Mutations in a nanobody against a Nocardiopsis inositol monophosphatase family protein

The target was an inositol monophosphatase family protein from Nocardiopsis: PPRPAPPGRGVLTDNTPGPEGIARRVGDRFGYGGYLESGSISLKLCLVAEGSAHLFVKDVPVRDWDVAAPALVLEEVGGLVTRLDGSPFDYRGPYEHTGLVGAADPAACRAVSDWLGC

The starting nanobody, numbered sequentially along its chain, was: QVQLVESGGGLVQAGDSLTLSCAASGRTFSTPVMGWFRQHPGKEREFVASILWSNGRTYYADSVKGRFTISRDDVKNMVYLQMNSLKPEDTAVYYCAAARVYSIDRPDLPLDYWGQGTQVTVSS

Backbone model:
């Protein structure tokens, strides 16, 4: 089942010591006050899947091998992973995709991708 | 603003157990992590344990794994540190701490909000 962030208690994850760039913009817009720093894309998606974080958003190229397995895990527990524009991932190639949005609640994932205007 | 008040410290003998408590108040909803640090005389504060509010995931310093357990009570806004098999080297001032920003890869980094500390003394 989806796991929406409680109001005011949403937790973002990214790889900087504090939220920067797209993570800061999304966190400010949607009220994500908490932040977990972690270094790898696959670990951050797993943090969302396990419930440590609620949202991970990235606007740099991402690779199939960093996304495919943890995306399946997140989706198995009721979350969603999409490209920045909200479209689903296609893991058949090319190896790289432009960014991602991963969330514990599919509605939050879609709200973020809609707001980003991609 | 988050306020943290520790309790439960004291003098015990090696091998004893002790439970520390931390009462949190204020804007605790914006601190995804709470934890415990300790400071030995003349040394910097060192990480002991931490817990995430979101799912209860815990982290421990190697020196306390298997002996200490961190837990929390979301209803009471309390965080606990159960300390078993205490050793003289566990003697320190123990601080409750919390943060809005937390590094999963570096759980040992200092946090943002701190209590006043509670003394634990373990005699041999």
């Amino acid at each position: 089942p989806p796991r929406p962030a409680p109001p005011g208690r949403g937790v973002l994850t990214d790889n900087t010591p504090g939220p920067e760039g797209i993570a800061r913009r999304v966190g400010d817009r949607f009220g994500y006050g908490g932040y977990l720093e972690s270094g790898s894309i696959s670990l951050k998606l797993c943090l969302v899947a396990e419930g440590s974080a609620h949202l991970f958003v990235k606007d740099v190229p991402v690779r199939d091998w960093d996304v495919a397995a943890p995306a399946l895990v997140l989706e198995e527990v009721g979350g969603l992973v999409t490209r920045l524009d909200g479209s689903p991932f296609d893991y058949r190639g090319p190896y790289e995709h432009t960014g991602l949005v991963g969330a514990a609640d599919p509605a939050a994932c879609r709200a973020v991708s809609d707001w980003l205007g991609c | 603003q988050v306020q943290l008040v520790e309790s439960g410290g004291g003098l015990v003998q090696a091998g004893d157990s002790l439970t520390l408590s931390c009462a949190a108040s204020g804007r605790t909803f914006s601190t995804p992590v709470m934890g415990w640090f300790r400071q030995h005389p003349g040394k910097e504060r060192e990480f002991v344990a931490s817990i995430l509010w979101s799912n209860g995931r815990t982290y421990y310093a190697d020196s306390v794994k298997g002996r200490f357990t961190i837990s929390r009570d979301d209803v009471k806004n309390m965080v606990y540190l159960q300390m078993n098999s205490l050793k003289p080297e566990d003697t320190a001032v123990y601080y409750c701490a919390a943060a809005r920003v937390y590094s999963i890869d570096r759980p040992d980094l200092p946090l943002d909000y701190w209590g006043q500390g509670t003394q634990v003394t373990v005699s041999s």

All structures and effects on binding described here were computed by a predictive model, and none was measured.

Introducing F29Q and Y102I into the binder sharply decreased its predicted affinity. Phe29 in CDR1 had rested against target Arg9, while Tyr102 in CDR3 had covered target Leu36 and made backbone hydrogen bonds with Tyr35 and Glu37 on the same strand. The mutant could not be placed reliably, and neither mutation could be singled out.

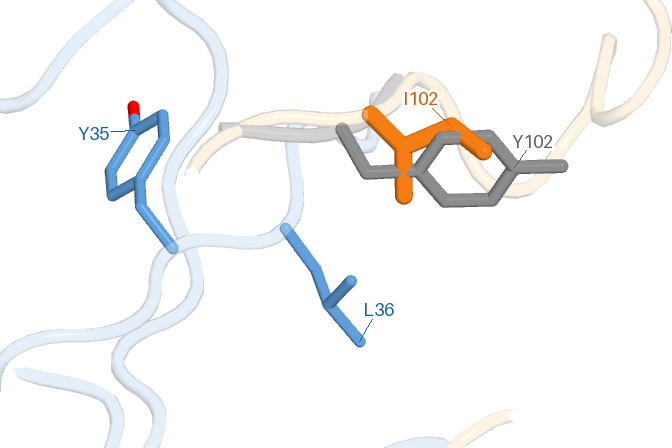
Y102I beside target Tyr35 and Leu36, with the old side chain gray, the new one orange and target residues blue. Throughout, dashed lines are the polar contacts of just the one model drawn; the text goes by what most predictions agree on, which may be fewer bonds.

In this model, P32H with Y102K appeared to leave the starting binder much worse at binding. Pro32 had sat against target Gly34, and no dependable pose remained. Both mutants so far had removed the ring at binder position 102, suggesting that it mattered over target Leu36.

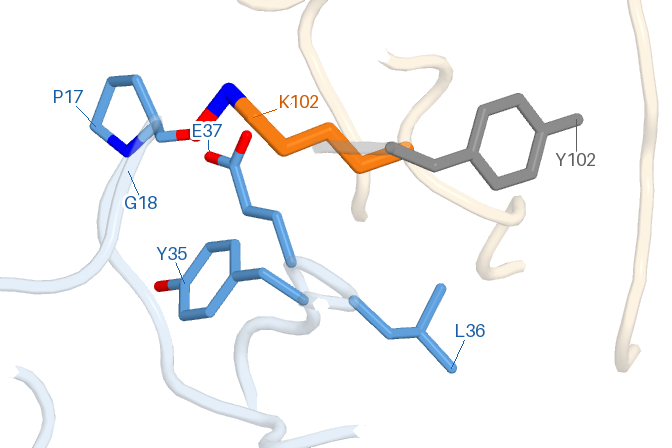
Y102K with target Tyr35, Leu36 and Glu37.

For V33F, the binding outlook was likely negative. Binder Val33 had no consistent target contact and the mutant's placement was uncertain, so contacts did not explain the loss. The larger ring may have disturbed the nanobody's own loops.

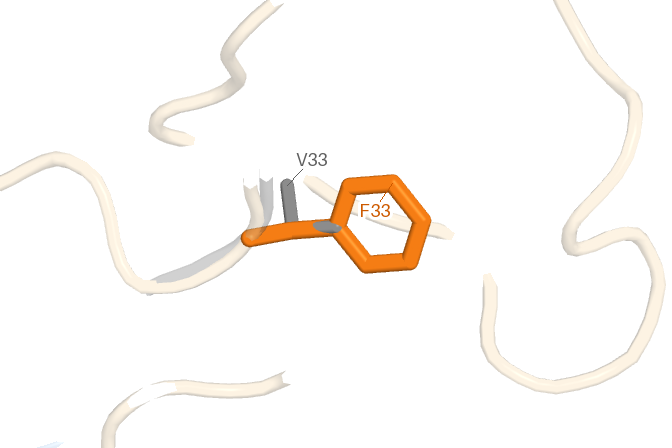
V33F, with no target residue near enough to draw.

The modelled interaction of the S30D, V101I and Y102W mutant gained strength over the running best. Asp30 settled against target Gly33, which serine had only grazed. Ile101 kept valine's contact with target Tyr35 and also reached Gly18 and Pro19. Trp102 preserved the backbone pairing and the contact with target Leu36. Added nonpolar surface plausibly helped, though the effects were not separated. All three mutations were carried forward.

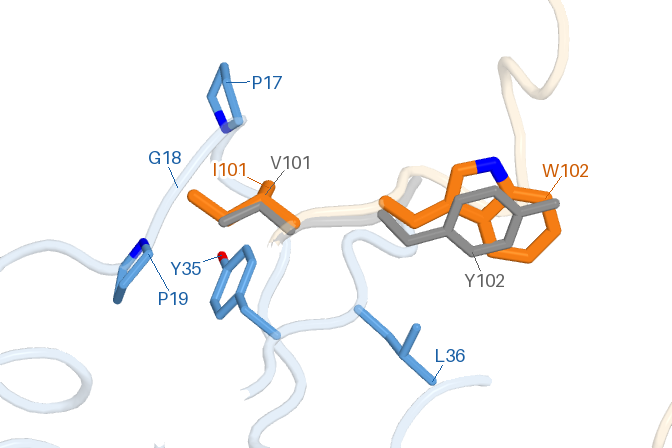
V101I and Y102W with target Gly18, Pro19, Tyr35 and Leu36.

When L52Q was introduced into the running best, predicted binding declined steeply. Binder Leu52 in CDR2 had packed against target Leu36 and Ser52, and the mutant had no convincing pose. A polar amide was probably a poor partner for the target's leucine.

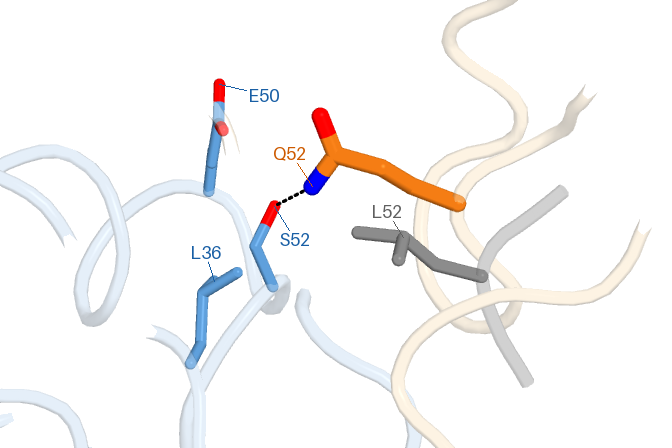
L52Q with target Leu36, Glu50 and Ser52.

It seemed that F29Y with R100S left computed affinity about where it was. Tyr29 still lay against target Arg9. Ser100 gave up arginine's packing and hydrogen bond with target Gly33 but kept the backbone bond to Tyr35, suggesting that the main chain mattered most there. Neither mutation was kept.

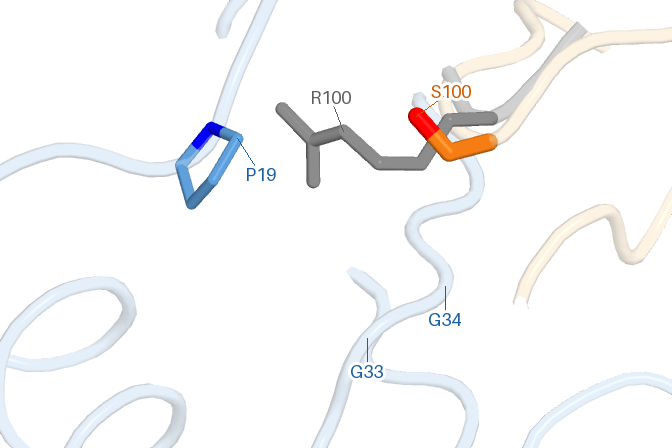
R100S with target Pro19, Gly33 and Gly34.

Introducing S54D, R100S and D105F greatly decreased predicted affinity and left no reliable pose. Binder Ser54 had hydrogen-bonded to the backbone of target Gly51 and Ser52, and binder Asp105 to that of Gly39. Since R100S had just been tolerated, the other two mutations were likelier causes: a charged aspartate cannot donate a hydrogen bond as serine does, and phenylalanine has no polar group.

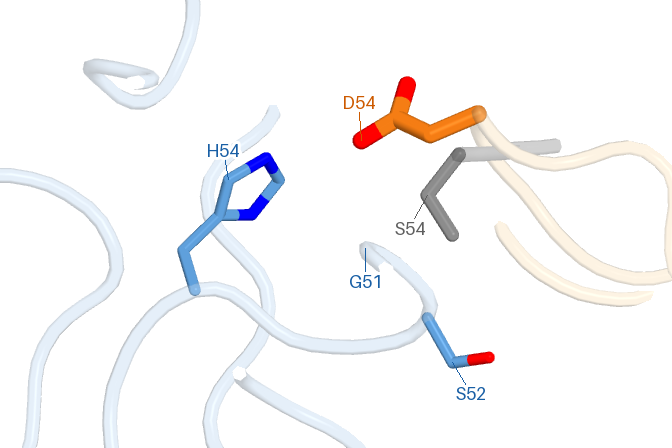
S54D laid onto the earlier design's pose, near target Gly51, Ser52 and His54.

In this model, D105E appeared to make the binder better at binding. Glu105 retained the bond to the backbone of target Gly39 and added packing and a hydrogen bond with Ser38. The extra methylene presumably brought the same charge within easier reach of that loop. The mutant became the running best.

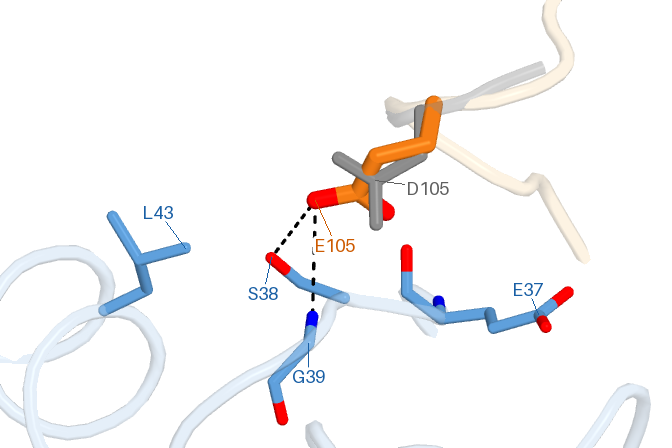
D105E with target Glu37, Ser38 and Gly39.

The binding outlook for F29D with N55G was likely positive. Asp29 lost the contact with target Arg9 and only brushed Gly10, Val11 and His54. Asn55 had engaged target Glu50, Gly51 and Ser52, whereas Gly55 bonded to Ser52 through its own backbone. Binder Pro32 shifted from target Gly34 to Leu36, and binder Trp53 came away from target Arg9 and His54. A gain despite these losses suggested that the loops had found a better seat. Both mutations were kept.

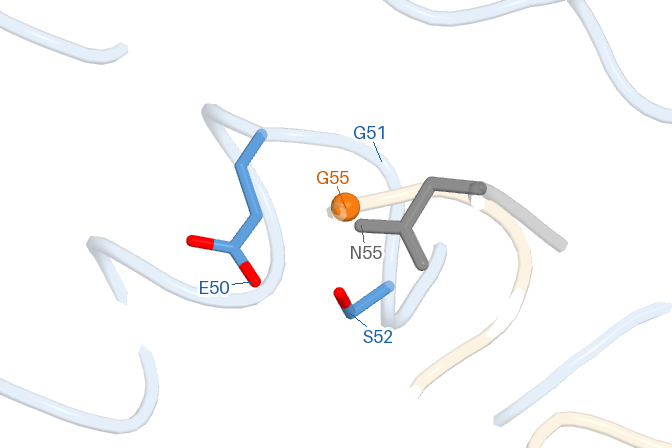
N55G with target Glu50, Gly51 and Ser52.

The modelled interaction of the D30S and V33F mutant lost much strength against the running best. Ser30 hardly reached target Gly33, Phe33 made no consistent contact, and binder Gly55 lost its bond to target Ser52. V33F had already been unfavorable alone and probably contributed again, leaving the share of D30S unclear.

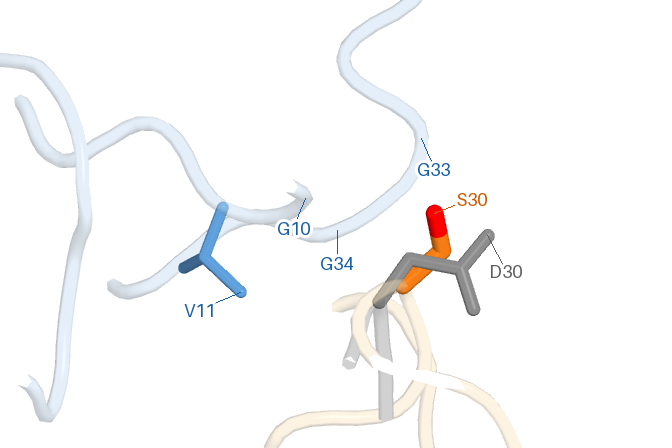
D30S with target Gly10, Val11, Gly33 and Gly34.

When T31F was introduced, predicted binding declined. Thr31 had made no regular contact, and the new ring merely skimmed target Val11. Binder Leu36-facing contacts grew to include Ile104, but binder Glu105 lost its packing on target Ser38 and came near target Glu37. Repulsion between these carboxylates may have outweighed the added packing.

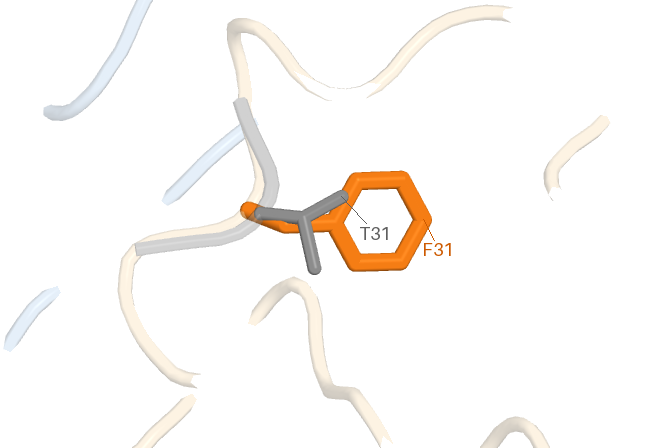
T31F, with no target residue close enough to show.

It seemed that G55N left computed affinity lower. The restored asparagine hydrogen-bonded to target Glu50 in place of glycine's bond to Ser52, and binder Arg57 stopped packing against Glu50. This reversal isolated a benefit of Gly55, perhaps because glycine let the CDR2 turn fit more closely.

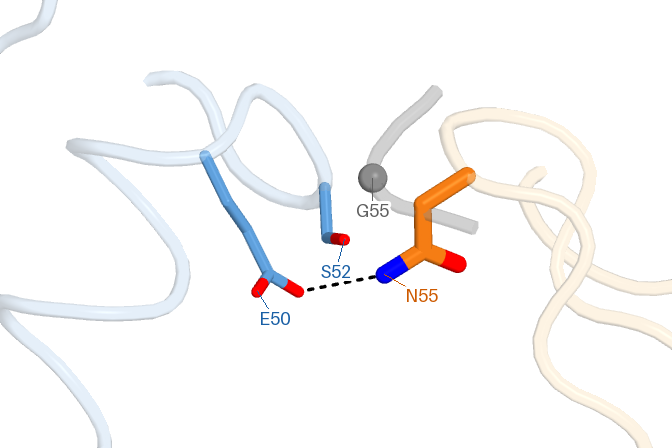
G55N with target Glu50 and Ser52.

Introducing S54G and I104L increased predicted affinity. Binder Ser54 by then only rested on target Gly51, and glycine made just glancing contact in that area. Leu104 kept the backbone bond to target Glu37 and the packing on Leu47, but exchanged target Leu43 for Leu36. Binder Glu105 lost its packing on target Ser38. Leucine's shape may have fitted better between strand and helix, or glycine may have eased the turn. Both mutations were carried forward.

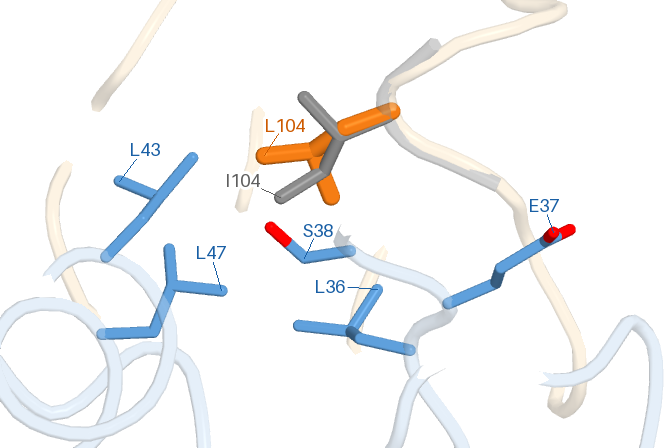
I104L with target Leu36, Glu37, Leu43 and Leu47.

In this model, R100N with E105Q appeared to leave the binder far worse at binding, without a trustworthy pose. Arg100 had been bonding to target Tyr35 only through its backbone, and Glu105 had scarcely touched target Glu37, Ser38 and Gly39. These contacts did not explain so large a loss, although both mutations removed a charge from CDR3.

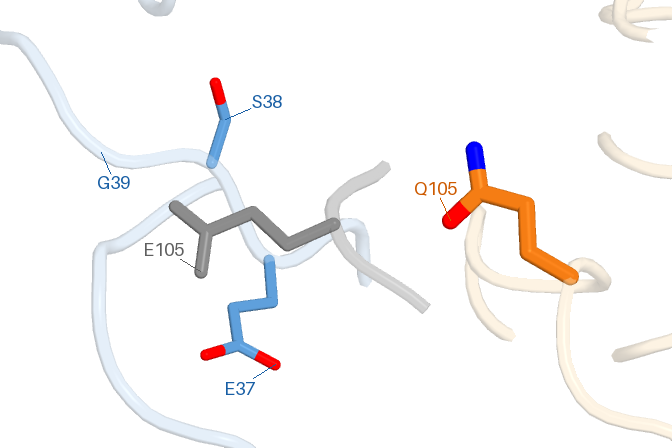
E105Q laid onto the earlier design's pose, near target Glu37, Ser38 and Gly39.

For D30E, L52F and R57F together, the predicted binding outlook was strongly negative. Asp30 had lain against target Gly33 and Leu52 against target Leu36 and Ser52. Arg57 had packed on target Leu47 and formed a salt bridge with Glu50. The mutant could not be positioned with confidence. Loss of the salt bridge and crowding by the new rings were both plausible causes.

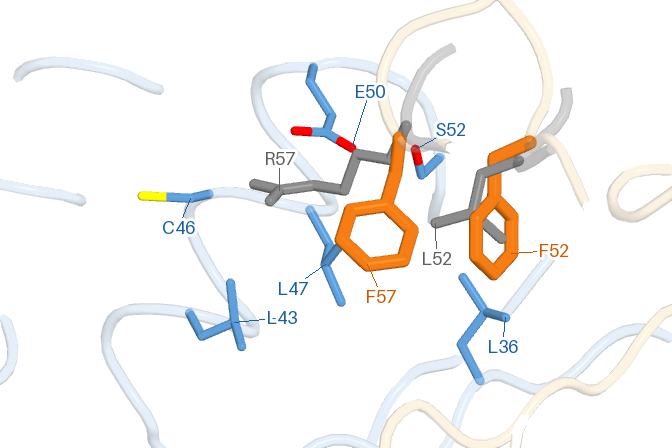
R57F and L52F laid onto the earlier design's pose, near target Leu36, Leu47, Glu50 and Ser52.

The modelled interaction of the I101D mutant was far weaker than that of the running best. Ile101 had leaned on target Tyr35, and aspartate left no credible pose. A carboxylate probably suited that aromatic surface poorly, since it is costly to withdraw from water.

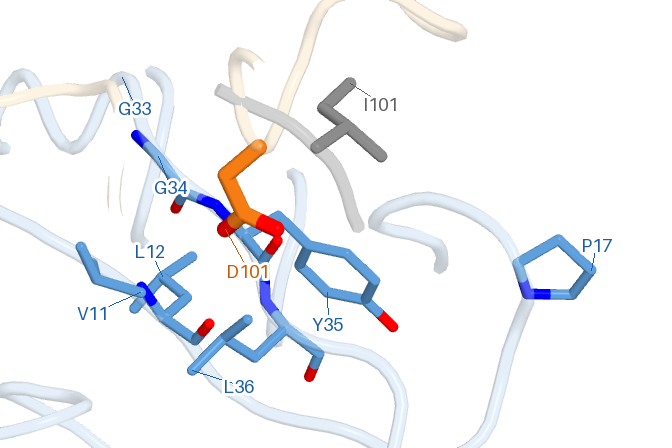
I101D with target Pro17, Gly34, Tyr35 and Leu36.

The best design overall carried F29D, S30D, S54G, N55G, V101I, Y102W, I104L and D105E, and was predicted to bind far better than the start, in a confidently modelled pose: QVQLVESGGGLVQAGDSLTLSCAASGRTDDTPVMGWFRQHPGKEREFVASILWGGGRTYYADSVKGRFTISRDDVKNMVYLQMNSLKPEDTAVYYCAAARIWSLERPDLPLDYWGQGTQVTVSS

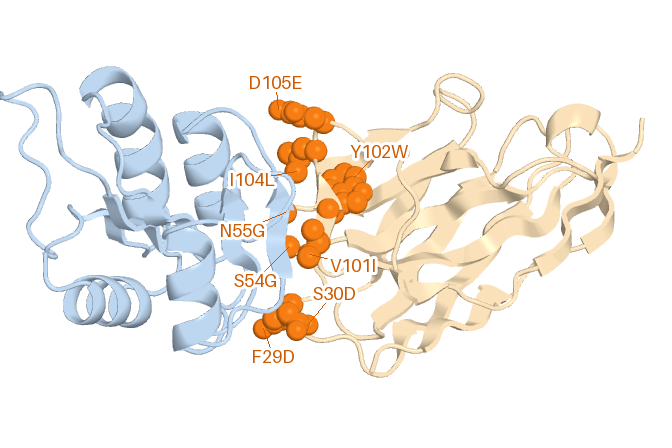
The whole final complex, with the target pale blue, the binder pale orange and side chains that differ from the start as orange spheres.

The predictions favored a binder whose CDR3 paired its backbone, at positions 100, 102 and 104, with target Tyr35 and Glu37. Along that strand they favored a nonpolar residue such as isoleucine at 101, an aromatic at 102, and an aliphatic residue at 104, where leucine met target Leu36 and Leu47. Binder Ser103 hydrogen-bonded to target Glu37 but was never varied. Glutamate was preferred to aspartate at 105, although its contacts ended up faint.

In CDR2, the favored designs kept leucine at 52 against target Leu36, glycine at 55 beside target Ser52, and arginine at 57 opposite target Glu50. In CDR1, Asp30 met target Gly33 and Pro32 met target Val11 and Leu36. The evidence was firmest at binder positions changed alone, and it argued against glutamine at 52, aspartate at 101, asparagine at 55 and phenylalanine at 31 or 33. Removing the ring at 102, the charge at 57 or the acid at 105 also accompanied large predicted losses, but always alongside other mutations.